Designing a minibinder against a mycobacterial heavy-metal-associated domain

A tyrosine, the only one in the target chain, sits in a loop beside the two helices that form most of this binding site. The target is a heavy-metal-associated domain-containing protein from Mycobacterium sp., possibly just one domain of it, and the binder is a helical protein of 79 residues.

Target: MTTHAFSVPDISCNVCKNAIDGVLRALPGVRVATVDVETATVCVDFEGITIAADELAAAIEQQGYRVEAVRDDAGW

Starting binder: SRSRKKLIKRIAIENLQKNIRNAEEWVEENRRRLAAGGDDSEEDKETRREIRAARPAIRKDKRQLEKLIRELAEMEAAD

Here is the predicted structure of the unmutated complex.
Amino acid sequence: MTTHAFSVPDISCNVCKNAIDGVLRALPGVRVATVDVETATVCVDFEGITIAADELAAAIEQQGYRVEAVRDDAGW
Amino acid sequence: SRSRKKLIKRIAIENLQKNIRNAEEWVEENRRRLAAGGDDSEEDKETRREIRAARPAIRKDKRQLEKLIRELAEMEAAD
């Protein structure tokens, strides 16, 4: 089980949150996705053997939201 | 892998289609409610602002959807 935090500065509203939340929850290996609009941060708990952090970032970007810095961060 | 990249893009396309549909339905439902009995309450003023903001956001999402569909078709053609 791996935890990663993404900075997604374009998150500005609940529509943004719903798009990001929806795509992440549909991905294989994602257990928990938390979108915080106020901090523009997306936290994902996922099975690292099933899906990689850069694949999570790609999914977010494909919804139209730029992802800054992908960190492998097991401890928030 | 390329198979994984295609899968992720298909999931992204389906999610964006769903979000566009839901946003359009929300706009239409609330337009009808406001026309039938809306007022100058702060809730209804906020809803009107949200509807105004939603239309350009939906157009942006439709352009993003076209881009993803084109990209997937290009990936499939390159195989």

All structures and binding changes here are computer predictions, not measurements. Each round makes one or more replacements in the incumbent, the leading design at that point, and is judged against it.

At the outset, the binder's first helix sets Ile8 and Ile11 against a nonpolar patch that includes target Ala26, Leu27 and Ala59. Binder Arg4 forms a salt bridge with target Glu55, and binder Asn15 lies near target Gly22 and Val23. From the second helix, binder Gln64 and Leu68 meet target Gln62.

1. What does A53M do in the binder's second helix? Predicted affinity stays about level. Neither alanine nor the longer methionine keeps up a contact with the target, so the added nonpolar surface appears to go unused here. Binder Asn15 gains a hydrogen bond to the backbone of target Val23, without evident benefit. The starting design remains the incumbent.

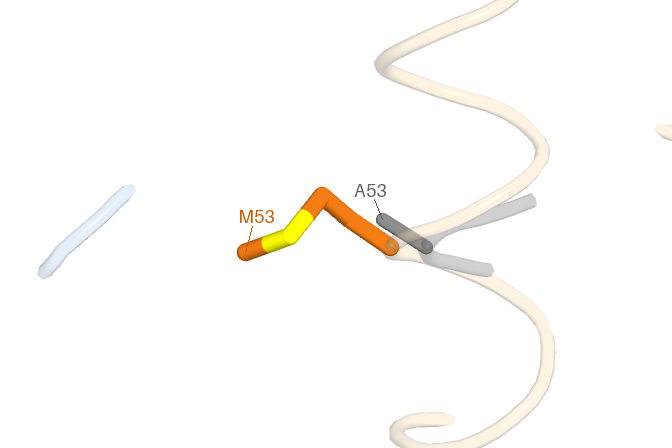
A53M is shown with no target residue near enough to draw; in the close-ups, old side chains are gray, new ones orange and target residues blue. The close-ups each come from a single predicted structure, whose polar contacts are dashed; the discussion ignores those that don't recur across predictions.

2. How does N15H, in the first helix, fare? It is predicted to impair binding and is dropped. Binder Asn15 rests against target Gly22, Val23 and Gln63, hydrogen bonding to Gln63 and the backbone of Ala19. Histidine keeps the backbone bond but loses touch with Gln63. A compact amide probably serves both partners more easily than a ring can.

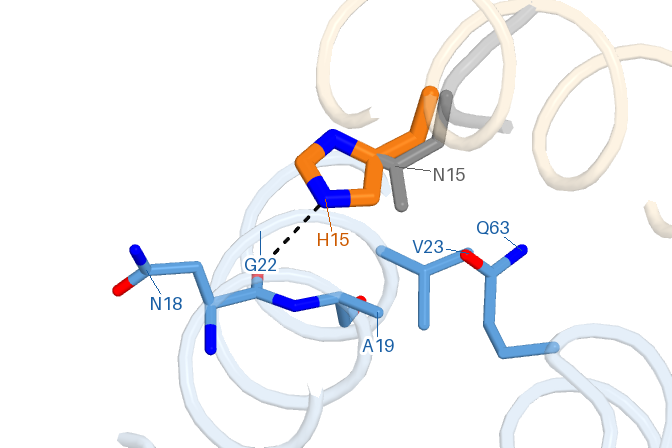
N15H is shown with target Asn18, Ala19, Gly22, Val23 and Gln63.

3. What follows from R55K in the second helix? The prediction hardly moves. The replacement preserves the positive charge, and neither side chain has a lasting partner on the target. The incumbent keeps Arg55.

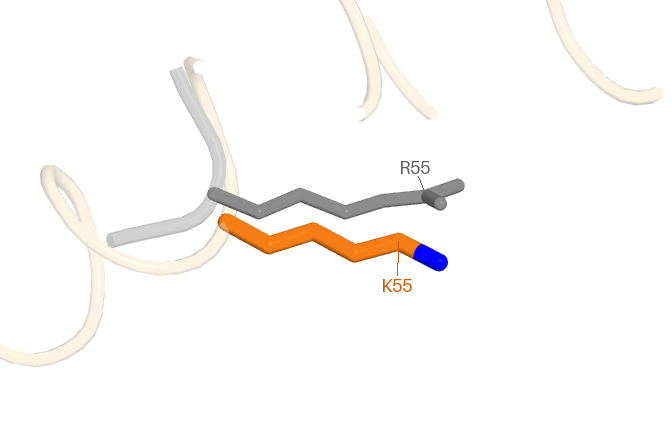
R55K is shown with no target residue within drawing range.

4. What is the effect of A12S in the first helix? The predicted effect is positive, and this design becomes the incumbent. Binder Ala12 lies against target Gln62 and hydrogen bonds through its backbone to Gln63. Serine retains both interactions and adds a hydrogen bond to Gln62, a natural partner for a small hydroxyl. Elsewhere, binder Leu16 meets target Gln63, while binder Asn15 and Asn19 bond to the backbones of target Val23 and Val15, respectively. The gain may owe as much to this wider settling as to the hydroxyl's own bond.

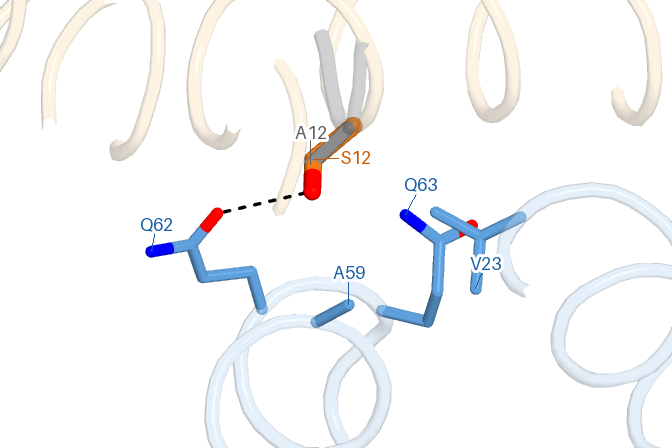
A12S is shown with target Val23, Ala59, Gln62 and Gln63.

5. How does N19Q, further along that helix, compare? It about ties in the prediction, so Asn19 stays. The asparagine touches target Asn18 and Ala19 and bonds to the backbone of Val15, whereas the longer glutamine keeps only Ala19. Binder Leu16, Ala57 and Lys60 also lose contacts. These losses do not explain the level outcome.

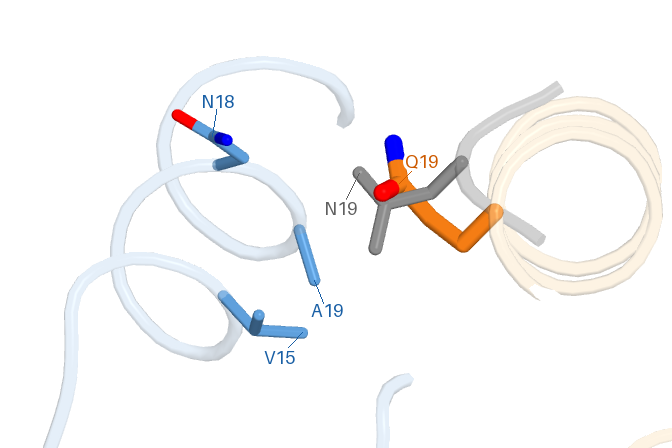
N19Q is shown with target Val15, Asn18 and Ala19.

6. What happens with I8L/A53M/Q64M, spread over both helices? The combination comes out ahead in the prediction, and all three replacements enter the incumbent. Binder Leu8 keeps isoleucine's contact with target Glu55 but not with Ala59. Where Ala53 only grazed target Cys13, Met53 lies against target Ser12 and Cys13. Binder Met64 gives up glutamine's bond to the backbone of target Gln62 and its contact with Gln63, but stays against Gln62 and Gly64. Binder Ala23 also meets target Val15, and binder Lys60 meets target Tyr65.

Flexible methionines may suit these loop edges, but no single replacement can take the credit. A53M alone made little difference in the starting design.

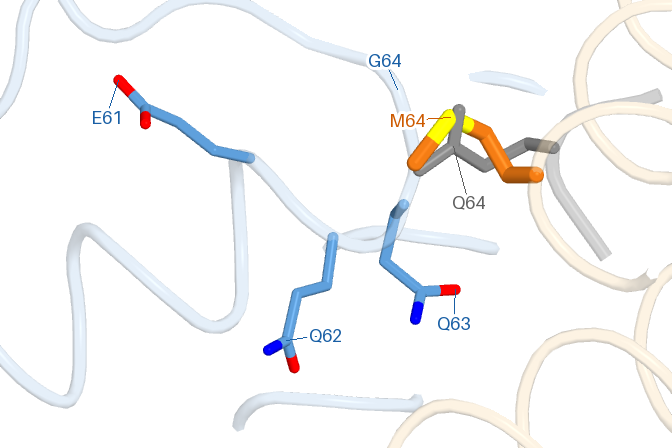
Q64M is shown with target Glu61, Gln62, Gln63 and Gly64.

7. What does A54T do in the second helix? Predicted affinity falls, and Ala54 is retained. Alanine just brushes target Val15, while threonine presses against it more fully. However, binder Ala23 loses Val15, and binder Asn19 loses both target Asn18 and its bond to the Val15 backbone. The branched side chain may crowd the valine, and threonine is also less suited to a helix than alanine.

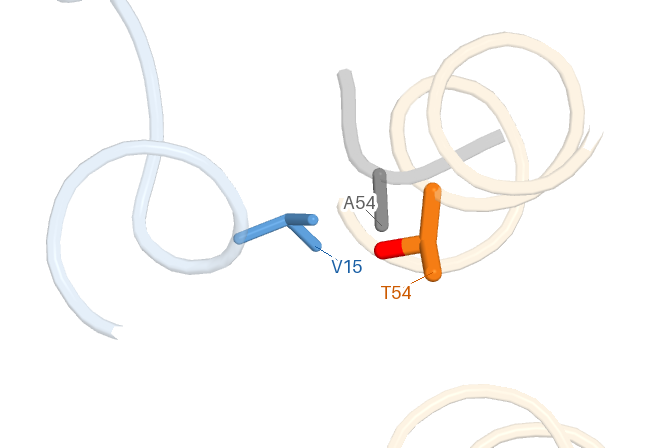
A54T is shown with target Val15.

8. How does the design respond to N15I/A57I/M64F? It scores far below the incumbent and is discarded. The prediction cannot place the binder reliably, so the new contacts are unknown. The replacements remove binder Asn15's hydrogen bonds to target Ala19, Val23 and Gln63, enlarge binder Ala57 beside target Val15, and put a rigid ring where binder Met64 met target Gln62 and Gly64. Any of these could contribute.

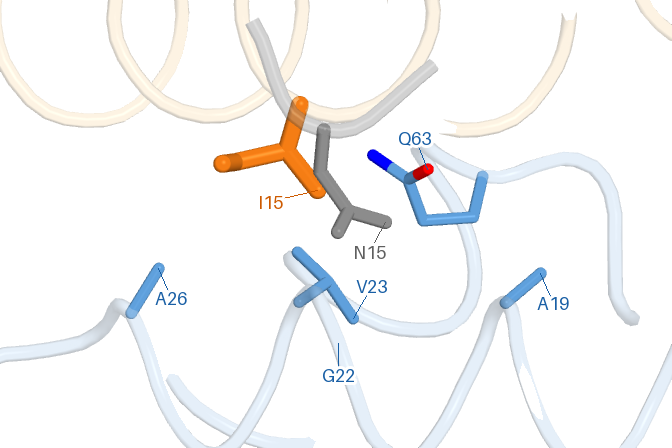
N15I is shown with target Ala19, Gly22, Val23, Ala26 and Gln63.

9. What comes of R10K in the first helix? The predicted effect is negligible. Although it neighbours the interface residue Ile11 in the binder's sequence, position 10 does not consistently reach the target with either basic side chain. Arg10 stays.

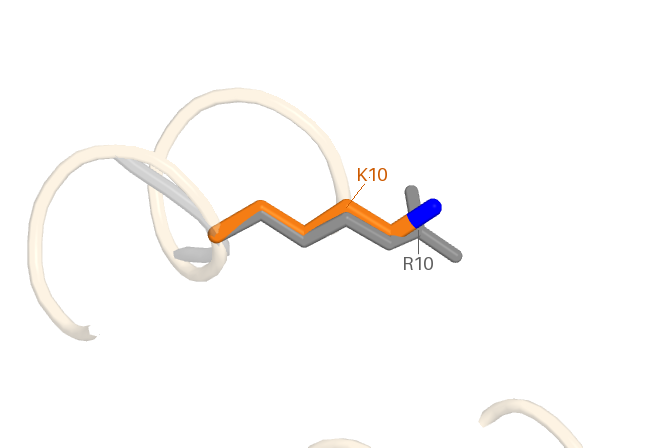
R10K is shown with no target residue close enough to include.

10. What about A57N in the second helix? Predicted affinity falls steeply, and the incumbent stands. Binder Ala57 sits against target Val15, but asparagine holds no lasting contact. Binder Leu16 leaves target Gln63, binder Asn15 and Asn19 lose their bonds to the backbones of target Val23 and Val15, and binder Leu8 now touches target Pro28. This suggests that the binder shifts because a larger, polar side chain fits poorly against the valine.

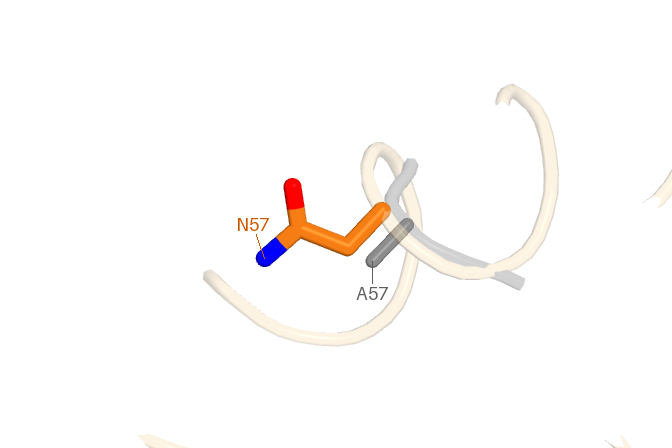
A57N is shown with the old binder laid onto the new pose and no target residue near enough to draw.

11. What does S12A, restoring the original residue, do? It leaves the prediction about where it was, so Ser12 stays. Alanine loses the hydrogen bond to target Gln62 but still lies against that residue and keeps its backbone bond to Gln63. Serine's earlier advantage seems to depend on the surrounding design, perhaps mattering less after the replacements of round 6.

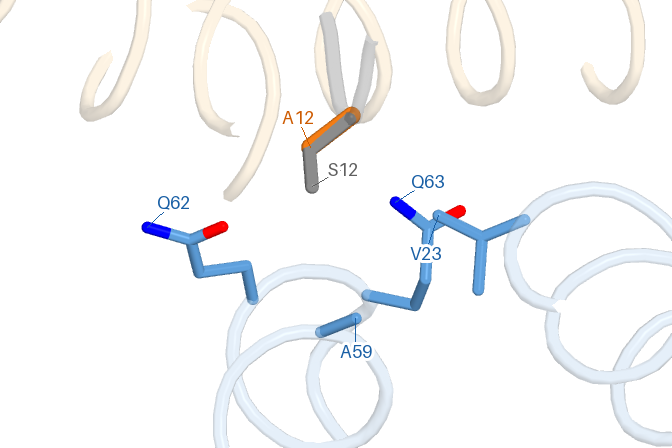
S12A is shown with target Val23, Ala59, Gln62 and Gln63.

12. How does I58G, in the second helix, turn out? It comes out far behind in the prediction and is not kept. Binder Ile58 only skims target Val15, and glycine has no lasting contact. Binder Leu16 loses target Gln63, binder Asn19 trades target Val15 and Asn18 for a bond to Gln63, and binder Leu8 reaches target Pro28. Losing so light a touch hardly accounts for the drop. More likely, glycine loosens the helix or removes support within the binder.

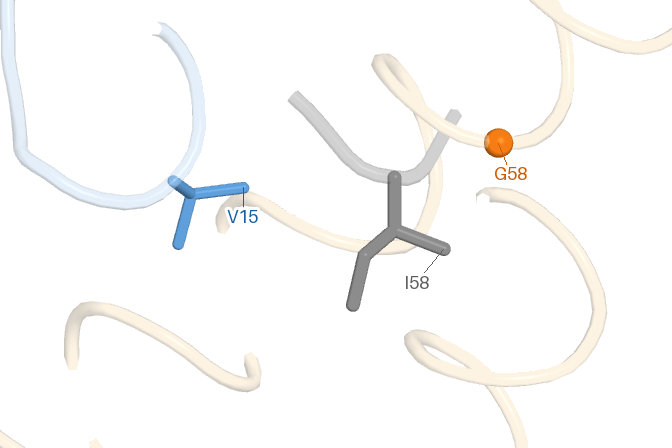
I58G is shown with target Val15.

13. What is the result of D61H in the same helix? It is predicted to improve binding, and His61 joins the incumbent. The aspartate makes only glancing contact with target Val15, Ala19, Gln63 and Tyr65. Histidine settles against Val15 and Tyr65 and hydrogen bonds to the tyrosine. A largely neutral ring with polar nitrogens plausibly suits this partly nonpolar spot better than a carboxylate does. Binder Asn19 loses target Asn18 and its bond to the Val15 backbone, so those contacts appear dispensable.

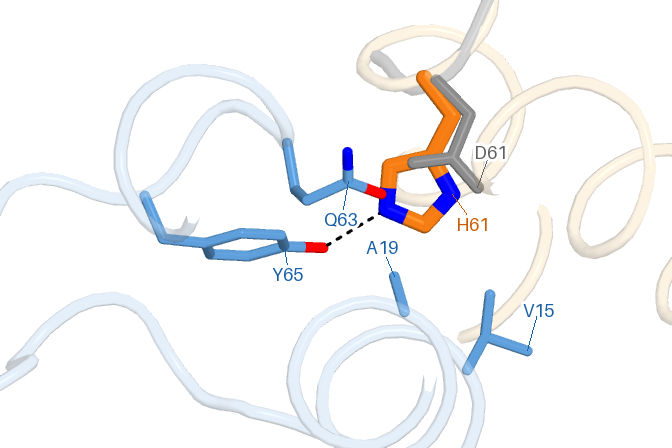
D61H is shown with target Val15, Ala19, Gln63 and Tyr65.

14. What does R4A do near the start of the first helix? Predicted affinity is essentially unchanged, and Arg4 remains. Arginine forms a salt bridge with target Glu55 and a hydrogen bond to the backbone of Thr50, whereas alanine merely grazes Glu55. Binder Leu8 moves from target Glu55 to Ala58, Ala59 and Gln62, and binder Glu50 no longer rests against target Asn14. The salt bridge may be worth little at this edge, where water can compete for both charges.

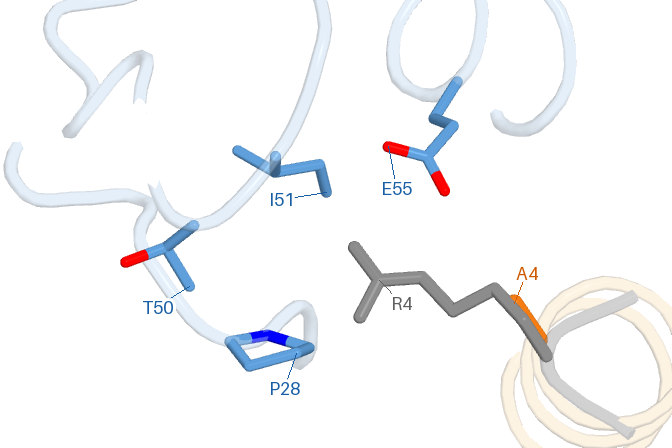
R4A is shown with target Pro28, Thr50, Ile51 and Glu55.

15. How does S12A fare with His61 in place? It scores about level with the incumbent, which keeps Ser12. Again the hydrogen bond to target Gln62 disappears, while the close contact with Gln62 and the backbone bond to Gln63 survive. Either small residue appears to serve in this setting.

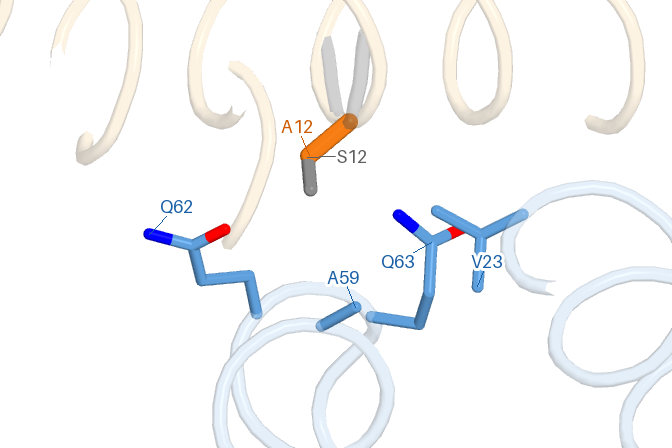
S12A is shown beside target Val23, Ala59, Gln62 and Gln63.

16. What do R4M/L8I/E28A, all in the first helix, do together? Their net predicted effect is close to nil, and none is carried forward. Binder Met4 exchanges arginine's polar bonds for contact with target Pro28 and Glu55. Binder Ile8 adds target Leu27 and Ala59 to leucine's contact with Glu55, and binder Leu7 reaches target Pro28. Neither residue at binder position 28 engages the target. The extra nonpolar contact brings no evident gain, though opposing effects could cancel.

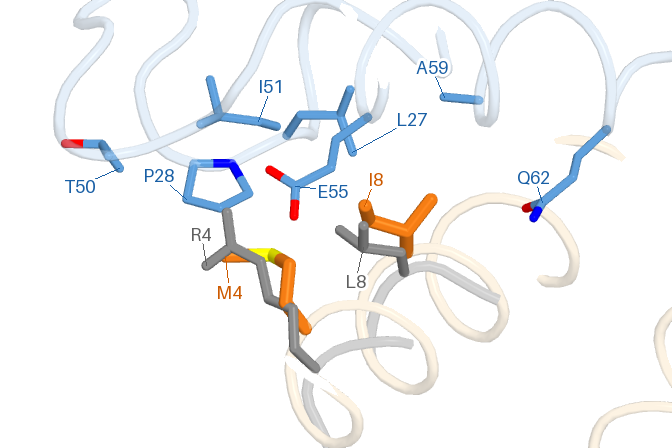
L8I and R4M are shown with target Leu27, Pro28, Thr50, Ile51, Glu55, Ala59 and Gln62.

17. How does R4L compare on its own? Predicted affinity holds steady, so the incumbent is unchanged. Leucine lies against target Glu55 but can form neither the salt bridge nor the bond to the Thr50 backbone. Binder Ser12 now bonds to target Gln63 through its side chain instead of its backbone. Together with the alanine and methionine variants, this suggests that binder position 4 needs no charge.

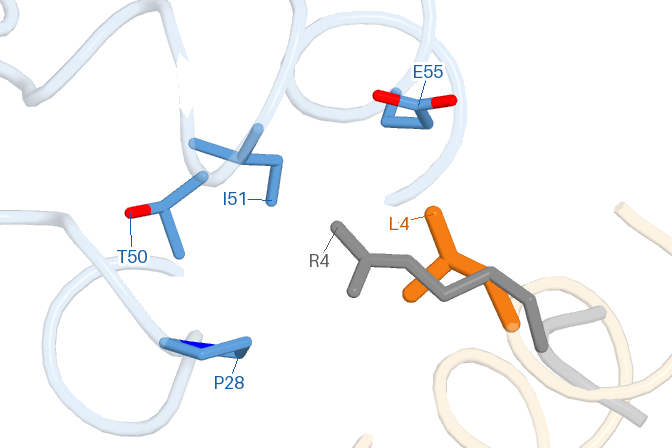
R4L is shown with target Pro28, Thr50, Ile51 and Glu55.

18. What does N19T do in the first helix? The prediction shows no real difference, and Asn19 is kept. Threonine touches target Ala19, just as asparagine does. Binder His61 also reaches target Ala19, and binder Ser12 again switches to a side-chain bond with target Gln63. As with glutamine earlier, the exact shape of the polar residue here seems unimportant.

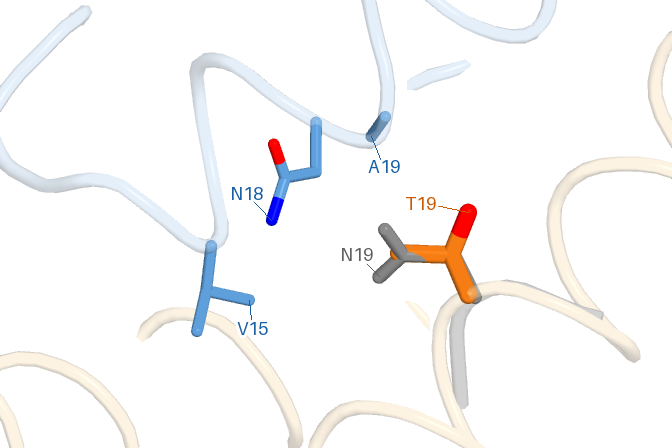
N19T is shown with target Val15, Asn18 and Ala19.

19. What is the effect of A57L in the second helix? The predicted effect is negative, and Ala57 stays. Leucine keeps alanine's contact with target Val15 and extends to Cys16. Meanwhile, binder Ala23 loses target Val15, and binder Glu50 loses its contact and backbone hydrogen bond with target Asn14. Since both leucine and asparagine fall behind here, size is the likely problem: a larger side chain may hold the neighbouring binder residues away from the target.

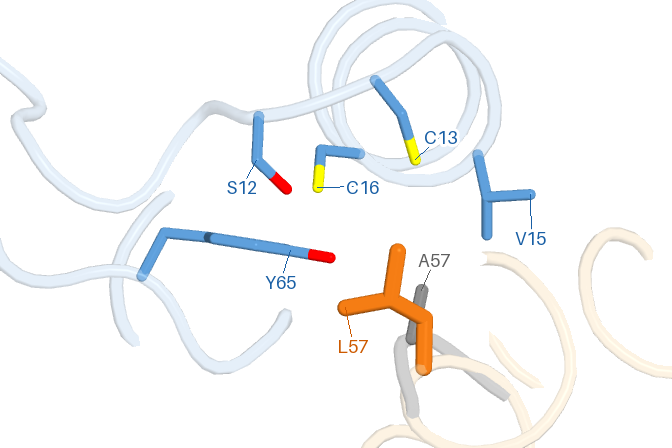
A57L is shown with target Ser12, Cys13, Val15, Cys16 and Tyr65.

The best design overall is the incumbent from round 13, carrying I8L/A12S/A53M/D61H/Q64M. It scores far above the starting design, and its interface is predicted with confidence.

Final binder: SRSRKKLLKRISIENLQKNIRNAEEWVEENRRRLAAGGDDSEEDKETRREIRMARPAIRKHKRMLEKLIRELAEMEAAD

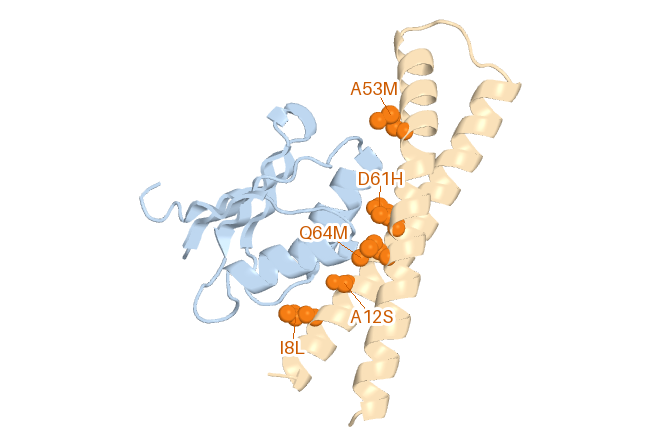
The final complex is shown with the target in pale blue, the binder in pale orange and the side chains that differ from the start as orange spheres.

What does this target want from a binder? Around target Val15, the predictions favor a close fit, with small alanines at binder positions 54 and 57 and isoleucine retained at 58. At binder position 61 they prefer histidine to aspartate, with the ring lying against target Val15 and Tyr65 and bonding to the tyrosine.

Along the first helix, they favor asparagine at binder position 15, where a compact amide can bond to target Gln63 and the backbones of Ala19 and Val23. Serine or alanine suits position 12 beside target Gln62, with serine ahead only in the starting design. Binder Leu8, Met53 and Met64 are favored as a set, the methionines covering the target loops at Cys13 and Gly64. Binder Ile11 and Leu68 supply further nonpolar contacts but were never varied. Binder positions 4 and 19 tolerate each alternative tried, and 10 and 55 accept either arginine or lysine.

The predictions argue against extra bulk at binder positions 54 and 57, above all asparagine at 57, and against glycine at 58 or histidine at 15.